Student: How does an antibody grip a site made mostly of loops, where exposed hydrophobic side chains sit among charges and backbone groups that need hydrogen bonds? The target is a bacterial methyltransferase type 11 domain-containing protein.

Target sequence: MHIKVGGYFLFNIEHPTFTAGVNEDWIYDENGKPKYWPIDNYYYTGERETNFLGQRVIKQHHTLTQILNPLIKCGFQIEAIEEAMPSADMMGMPGMCHEMRRPMMLLVKVKKV

Starting antibody Fv, numbered sequentially along each chain: VH: QVQLVQSGAEVRKPGASVKVSCKASGDIPYYYMISWVRQAPGQGLEWMGSISHYYGILAYAQKFQGRVTITADESTSTAYMELSSLRSEDTAIYYCARSGRGGIFILSWGKGTLVTVSS VL: DIQMTQSPSTLSASIGDRVTITCRASEGISSYLAWYQQKPGKAPKLLIYKASTLVSGAPSRFSGSGSGTDFTLTISSLQPDDFATYYCQQSYSSTATFGGGTKLEIK

Computed backbone of the complex, before any changes:
């Protein structure tokens, strides 16, 4: 990554609480309503096999420490972090309220110092 | 609460087609999939196909390939299943069903639509 | 398509019995197996998903176990409300398939 001193870099990644989600899915009640998002094995990082709508997906799980501290050690200053939530115009979509119950994406803005 | 409201019972002659609707309402995650499962009298459950409009997923059971058409109208939150070239063995209750995010397991079922095929 | 073999097809048992129903997949499905309960004249109802996760609010006497190809549904102490037909279903692939069902009857 070649960012000039004083330059900014903005990236997004799946949030560690999302990637630590058991099978990347909710716990459901008897009526099929999402009850809560279970997190387990947070410190066991690396590949996780998930099934998204019948498709096998291999994803990476990293802790916040693993995402952020290497940036600092490589001469970046963390300028902002955003645990992204649905925009106001998306909140009208059916079922979007559940996206307010856990973050899916982590946005990081850094500056080369 | 999620509710799946299906269209009413149908009677058809052999060789005809039938189209069953399924309207989803209530507290539904916007990333959902609708499956169609039928059950002939005294028989087990038989998966026919699934659709997720948002993700562009459409899958059919091999047994029904060429006879079944599954569609969705996102503006009305309604899925449709059309079965053509009907035979007497197609007499069954046809369920629509909503799947979870992690795998195609069924969280909630419609009440079913009886389709009777008789000469 | 992944074939699901369910056994027994019919099971007779008494109230208070411990019963076990088995389901075998023709290939590995990890833990992506669901169990449904269906009573006469009613739509099926989800009981267990991801092999062992009991839906919230379901009776604790129901449990599921297994991974890979071999799975079981256990009822620890059979109650009158449990006489029904039970289906397993692989939720691993996009071409979901069901087992043939197990009818649980009063002995």

Tutor: It has to match shape and polarity together. All structures and outcomes here are computed, not measured.

Student: Heavy-chain G103 in CDR-H3 hydrogen-bonds through its backbone to target N51, and light-chain T53 grazes target I27. Does the G103N, T53N variant hold on more tightly?

Tutor: Seemingly not; its predicted grip loosens, and no reliable pose emerges. The loop may need glycine's flexibility, but either mutation could be responsible.

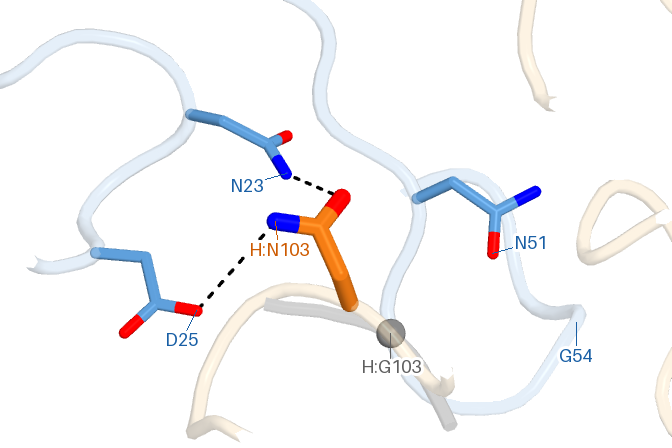
Heavy-chain G103N near target N23, D25, N51 and G54, with old side chains gray, new ones orange and target residues blue. Throughout, dashed lines are the polar contacts of just the one model drawn; some don't hold up in repeat predictions, and the text doesn't count them.

Student: Heavy-chain I57 in CDR-H2 rests against target L53. Would I57W help or hurt?

Tutor: Hurt, by prediction, leaving the pose uncertain. Tryptophan may be too bulky here.

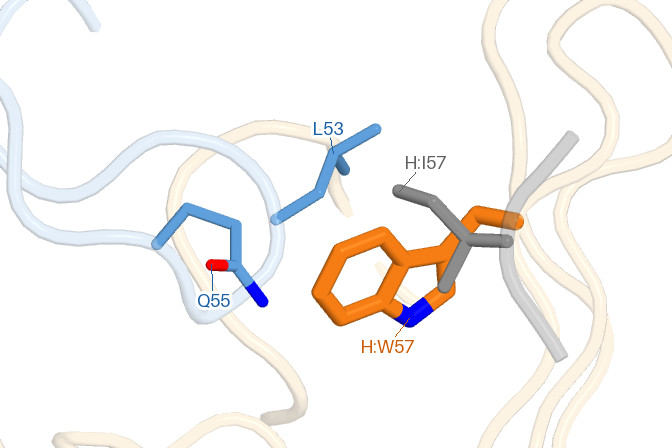
Heavy-chain I57W laid onto the parent's pose, near target L53 and Q55.

Student: Light-chain S56 hydrogen-bonds to target Y28, E30 and K35 and lies against D29. Assess whether S56D with heavy-chain G103V damages binding.

Tutor: It does; predicted binding suffers, with no dependable pose. Aspartate might repel the target's acids, or valine might disturb the backbone bonding to N51.

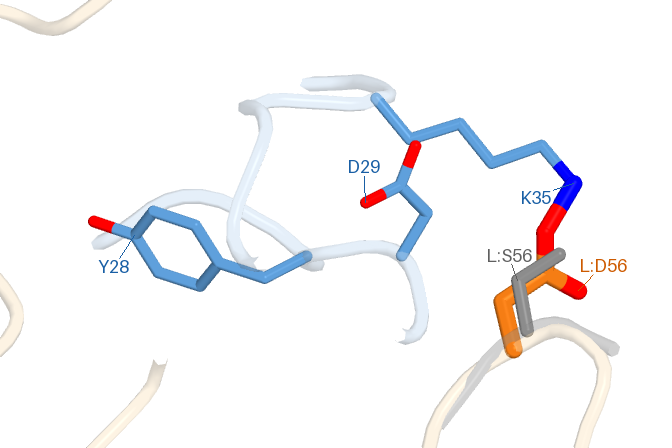
Light-chain S56D near target Y28, D29 and K35.

Student: Light-chain Y92 in CDR-L3 hydrogen-bonds to target N51 and R56, also leaning on that arginine. Does Y92H help or hurt?

Tutor: It hurts in the model, and the placement is unclear. Histidine probably cannot match tyrosine's reach and broad face.

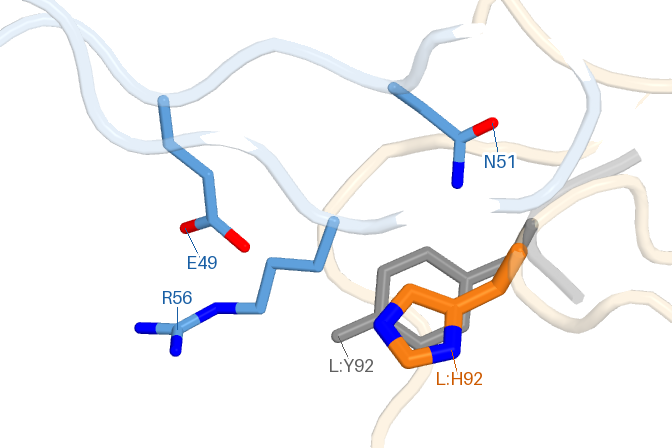
Light-chain Y92H near target E49, N51 and R56.

Student: Heavy-chain Y30 contacts target M93, P94 and M96. Light-chain Y49 lies on target Y28 and bonds to its backbone, while light-chain S94 skims target G54 and Q55. After Y30I, Y49D and S94F, does the antibody attach better?

Tutor: No, it is predicted to attach less well, without a trustworthy pose. Losing aromatic packing is one possible cause.

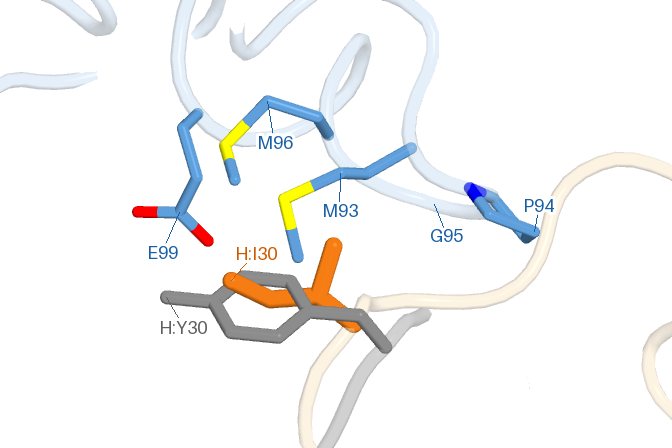
Heavy-chain Y30I near target M93, P94, G95, M96 and E99.

Student: Heavy-chain L107 in CDR-H3 sits against target Y28 and G32. Is binding lower or higher after L107G?

Tutor: Lower, as modelled, and the pose is unresolved. Removing the side chain presumably leaves a gap beside Y28.

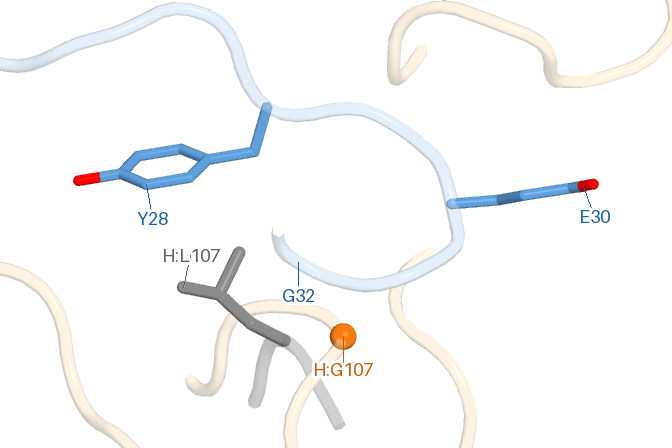
Heavy-chain L107G near target Y28, E30 and G32.

Student: Heavy-chain R98 hydrogen-bonds to target G32's backbone, light-chain Y32 to target N23 and N51, and light-chain Y49 to target Y28. Does the R98L, Y32L, Y49L variant hold tighter?

Tutor: Seemingly not; its computed grip loosens, with no convincing pose. Leucine side chains cannot hydrogen-bond, which may matter at any of these positions.

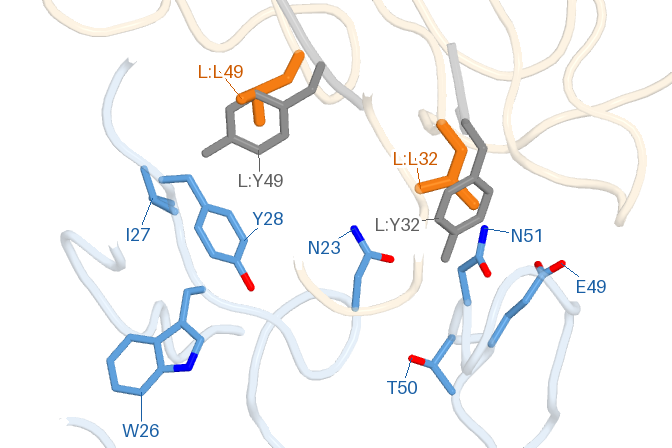
Light-chain Y32L and Y49L near target N23, W26, I27, Y28, E49, T50 and N51.

Student: Would heavy-chain L107H, replacing that leucine against target Y28 and G32, help or hurt?

Tutor: Hurt, the prediction says, with the pose in doubt. Alongside the glycine result, this suggests a preference for nonpolar bulk.

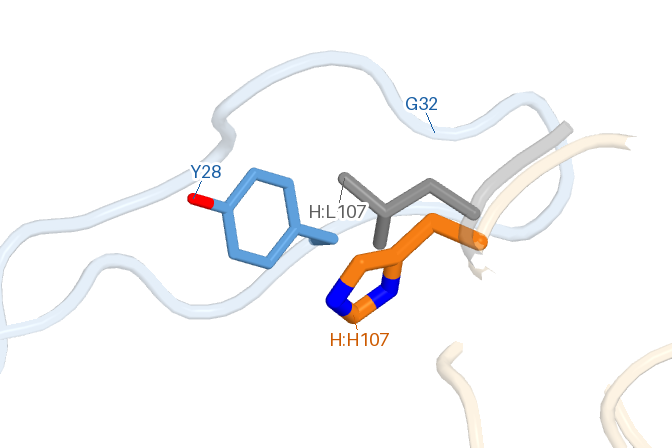
Heavy-chain L107H near target Y28 and G32.

Student: Heavy-chain Y30 lies on the target's methionines and G103 bonds to target N51. Assess whether Y30W with G103W damages binding.

Tutor: It does; expected binding suffers, and no firm pose appears. Either large ring could crowd the interface.

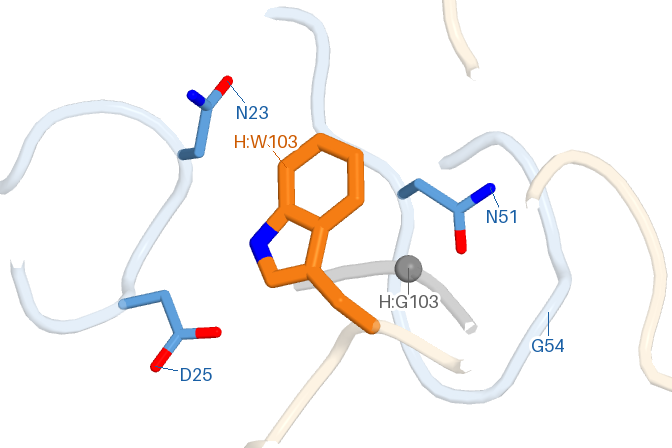
Heavy-chain G103W near target N23, D25, N51 and G54.

Student: Heavy-chain S52 brushes target L53, and light-chain Y49 rests on target Y28. Does S52L with Y49M help or hurt?

Tutor: It hurts predicted binding, and the pose is unreliable. Methionine lacks tyrosine's ring and hydroxyl, though the leucine may share the blame.

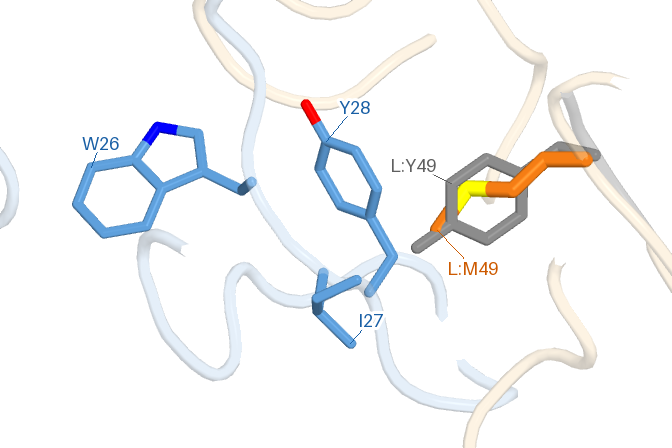
Light-chain Y49M laid onto the parent's pose, near target W26, I27 and Y28.

Student: On the heavy chain, Y31 grazes target E99, S52 brushes target L53, and G102's backbone bonds to target D25. After Y31W, S52T and G102S, does the antibody attach better?

Tutor: Yes, far better by prediction, and this becomes the parent. W31 covers target F52 and L53, and T52 also presses on L53. S102 adds a side-chain hydrogen bond to target D25, meets N51, and pairs with the backbone of L53 and G54. Some contacts go, including heavy-chain I57's with L53. Hydrophobic burial and added hydrogen bonding plausibly outweigh that, but no single mutation can take the credit.

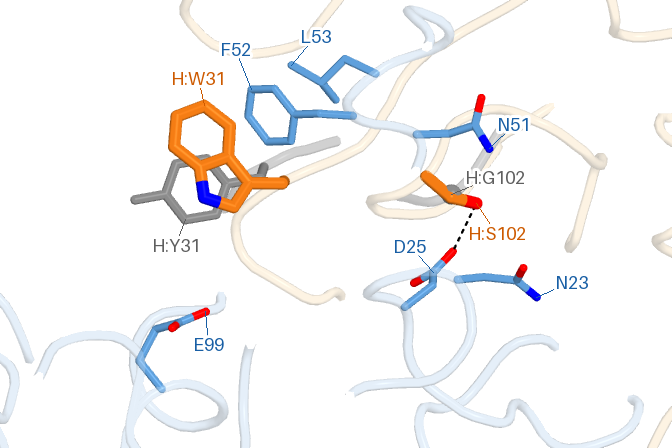
Heavy-chain G102S and Y31W near target N23, D25, N51, F52, L53 and E99.

Student: Heavy-chain G100 lightly touches target D25, Y28 and L53. Is binding lower or higher after G100A?

Tutor: Much lower in the model, with no credible pose. Even a methyl group may not fit, or CDR-H3 may need a bend that favors glycine.

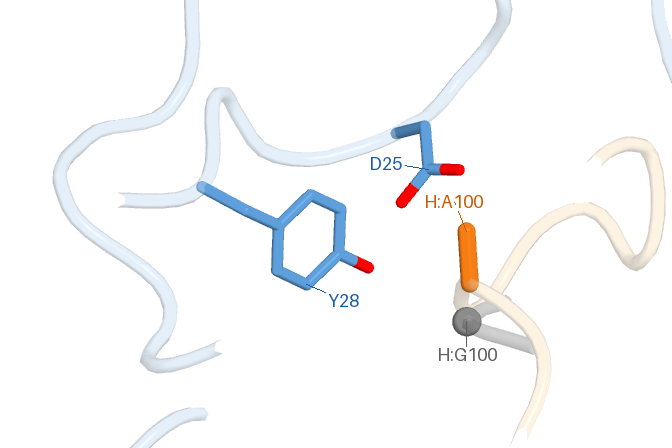
Heavy-chain G100A near target D25 and Y28.

Student: Light-chain S93 just reaches target R56. Does the S93D variant hold tighter?

Tutor: Seemingly not; its predicted grip stays similar, so the parent stands. The aspartate finds no lasting contact, so a nearby opposite charge does not guarantee a salt bridge.

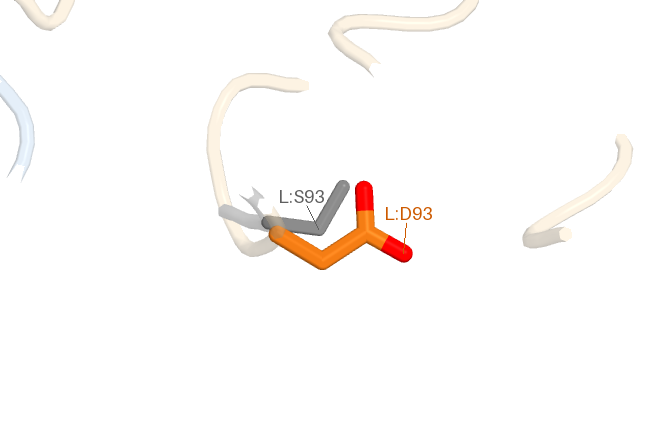
Light-chain S93D, with no target residue close enough to draw.

Student: Heavy-chain G103 now skims target L53 and G54. Light-chain Y32 hydrogen-bonds to target E49 and N51, and both it and light-chain Y92 lean on target R56. Would G103S, Y32R and Y92M help or hurt?

Tutor: Hurt badly, as computed, leaving no secure pose. Both rings leave R56, and the new arginine may repel it; losing glycine could also contribute.

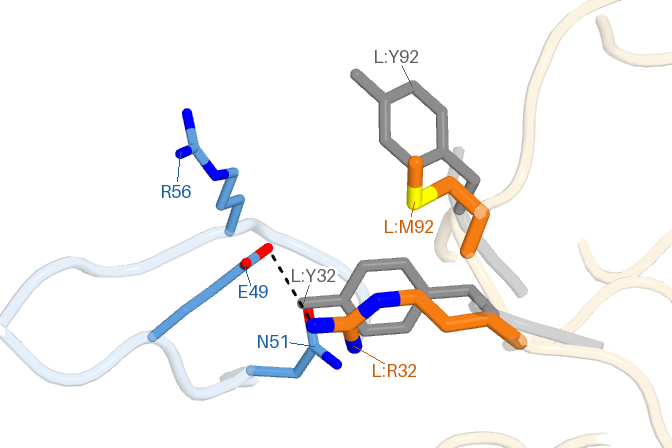
Light-chain Y32R and Y92M near target E49, N51 and R56.

Student: Heavy-chain Y30 rests on target M93 and M96, and light-chain S56 hydrogen-bonds to target K35. Assess whether Y30F with S56I damages binding.

Tutor: It doesn't; predicted binding improves, giving a new parent. F30 keeps both methionines and adds a backbone bond to target G95, while I56 settles against target I27. Nonpolar side chains seem to suit these neighbors, though their separate effects are unknown.

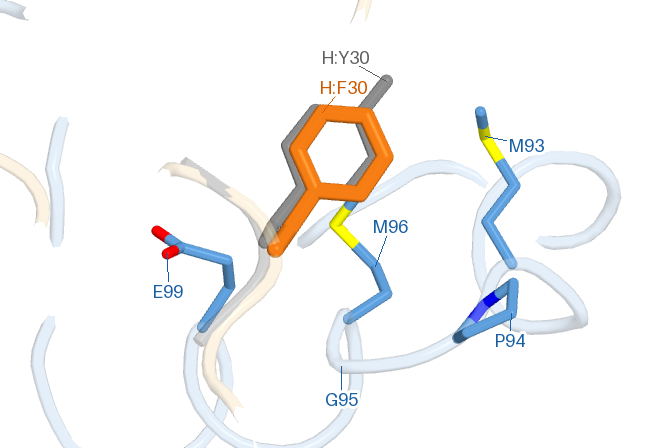
Heavy-chain Y30F near target M93, P94, G95, M96 and E99.

Student: On the heavy chain, M33 contacts target L53, R98 bonds to target G32, and L107 lies on target Y28. Does combining M33S, R98H and L107M help or hurt?

Tutor: It hurts, according to the prediction. M107 still meets Y28, but S33 and H98 hardly reach their partners, so the shortened side chains are the likelier cause.

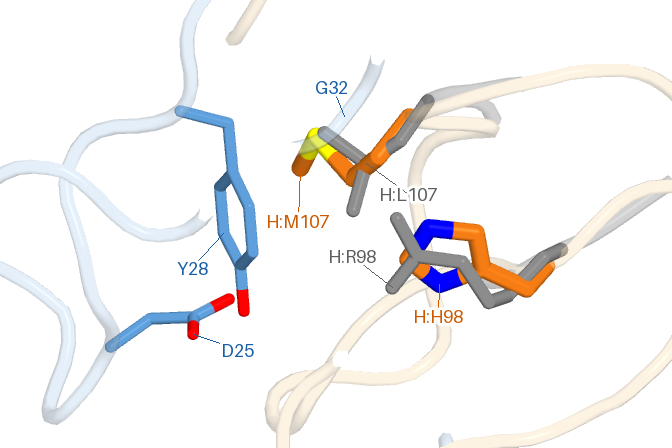
Heavy-chain L107M and R98H near target D25, Y28 and G32.

Student: Heavy-chain P29 in CDR-H1 nestles against target W26, P34 and H98. After P29S, does the antibody attach better?

Tutor: Yes, it is expected to attach better, and it becomes the parent. Serine only brushes those residues, while heavy-chain F30 trades its hydrogen bond to target G95 for packing. The contacts don't explain the gain; perhaps the loop relaxes without proline.

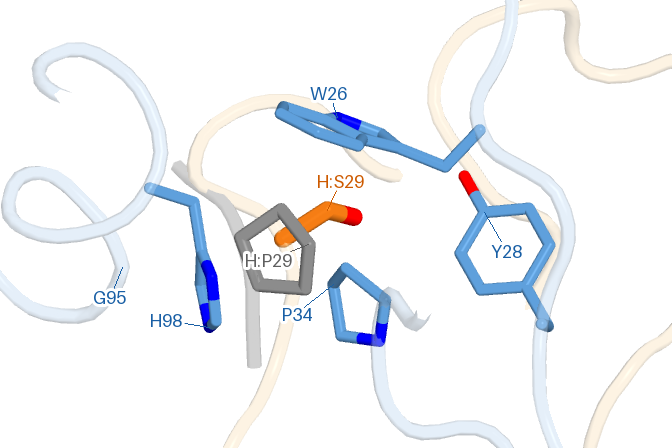
Heavy-chain P29S near target W26, Y28, P34, G95 and H98.

Student: Heavy-chain D27 forms a salt bridge with target K33 and a hydrogen bond with H98. Heavy-chain T52 contacts target L53, and light-chain Y92 target R56. Is binding lower or higher after D27S, T52Y and Y92E?

Tutor: Far lower, as predicted, and the pose shifts. S27 only grazes target P94, and E92 bonds to target N51 instead of R56. Y52 still meets L53, but heavy-chain W31 loses both F52 and L53. The lost salt bridge and displaced packing probably both matter.

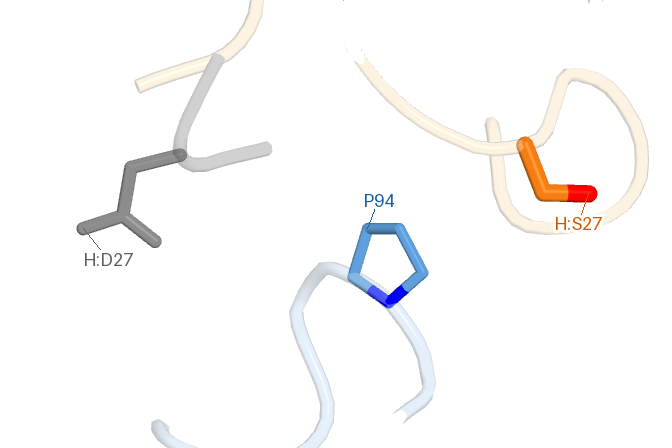
Heavy-chain D27S near target P94, with the parent laid onto the new pose.

Student: Which design comes out best?

Tutor: The one carrying heavy-chain P29S, Y30F, Y31W, S52T and G102S with light-chain S56I. It is predicted to bind far better than the start, with a confidently modelled interface.

Its sequence: VH: QVQLVQSGAEVRKPGASVKVSCKASGDISFWYMISWVRQAPGQGLEWMGSITHYYGILAYAQKFQGRVTITADESTSTAYMELSSLRSEDTAIYYCARSGRSGIFILSWGKGTLVTVSS VL: DIQMTQSPSTLSASIGDRVTITCRASEGISSYLAWYQQKPGKAPKLLIYKASTLVIGAPSRFSGSGSGTDFTLTISSLQPDDFATYYCQQSYSSTATFGGGTKLEIK

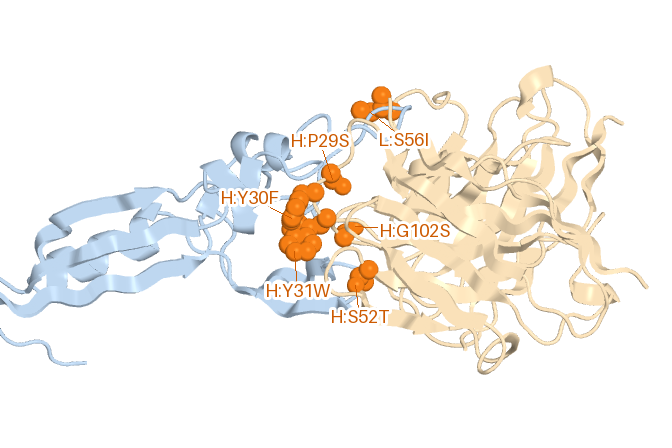
The final complex, target pale blue and antibody pale orange, with side chains that differ from the start as orange spheres.

Student: What does this target want from a binder?

Tutor: The predictions favor covering its hydrophobic patches: heavy-chain W31, M33, T52 and Y55 around target F52 and L53, F30 on target M93 and M96, and F105 and L107 on target Y28, with light-chain I56 on target I27.

They also favor well-placed polar partners: heavy-chain D27 for target K33, R98 for G32's backbone, R101 for E24 and S102 for D25, plus light-chain Y32 and Y92 along target E49, N51 and R56. Heavy-chain position 29 does better with serine than proline.

They argue against a side chain at heavy-chain G100, tryptophan at heavy-chain 57, glycine or histidine at heavy-chain 107, and replacing light-chain Y92. Keeping heavy-chain G103 and light-chain Y49 also looks prudent, though each changes only alongside other mutations.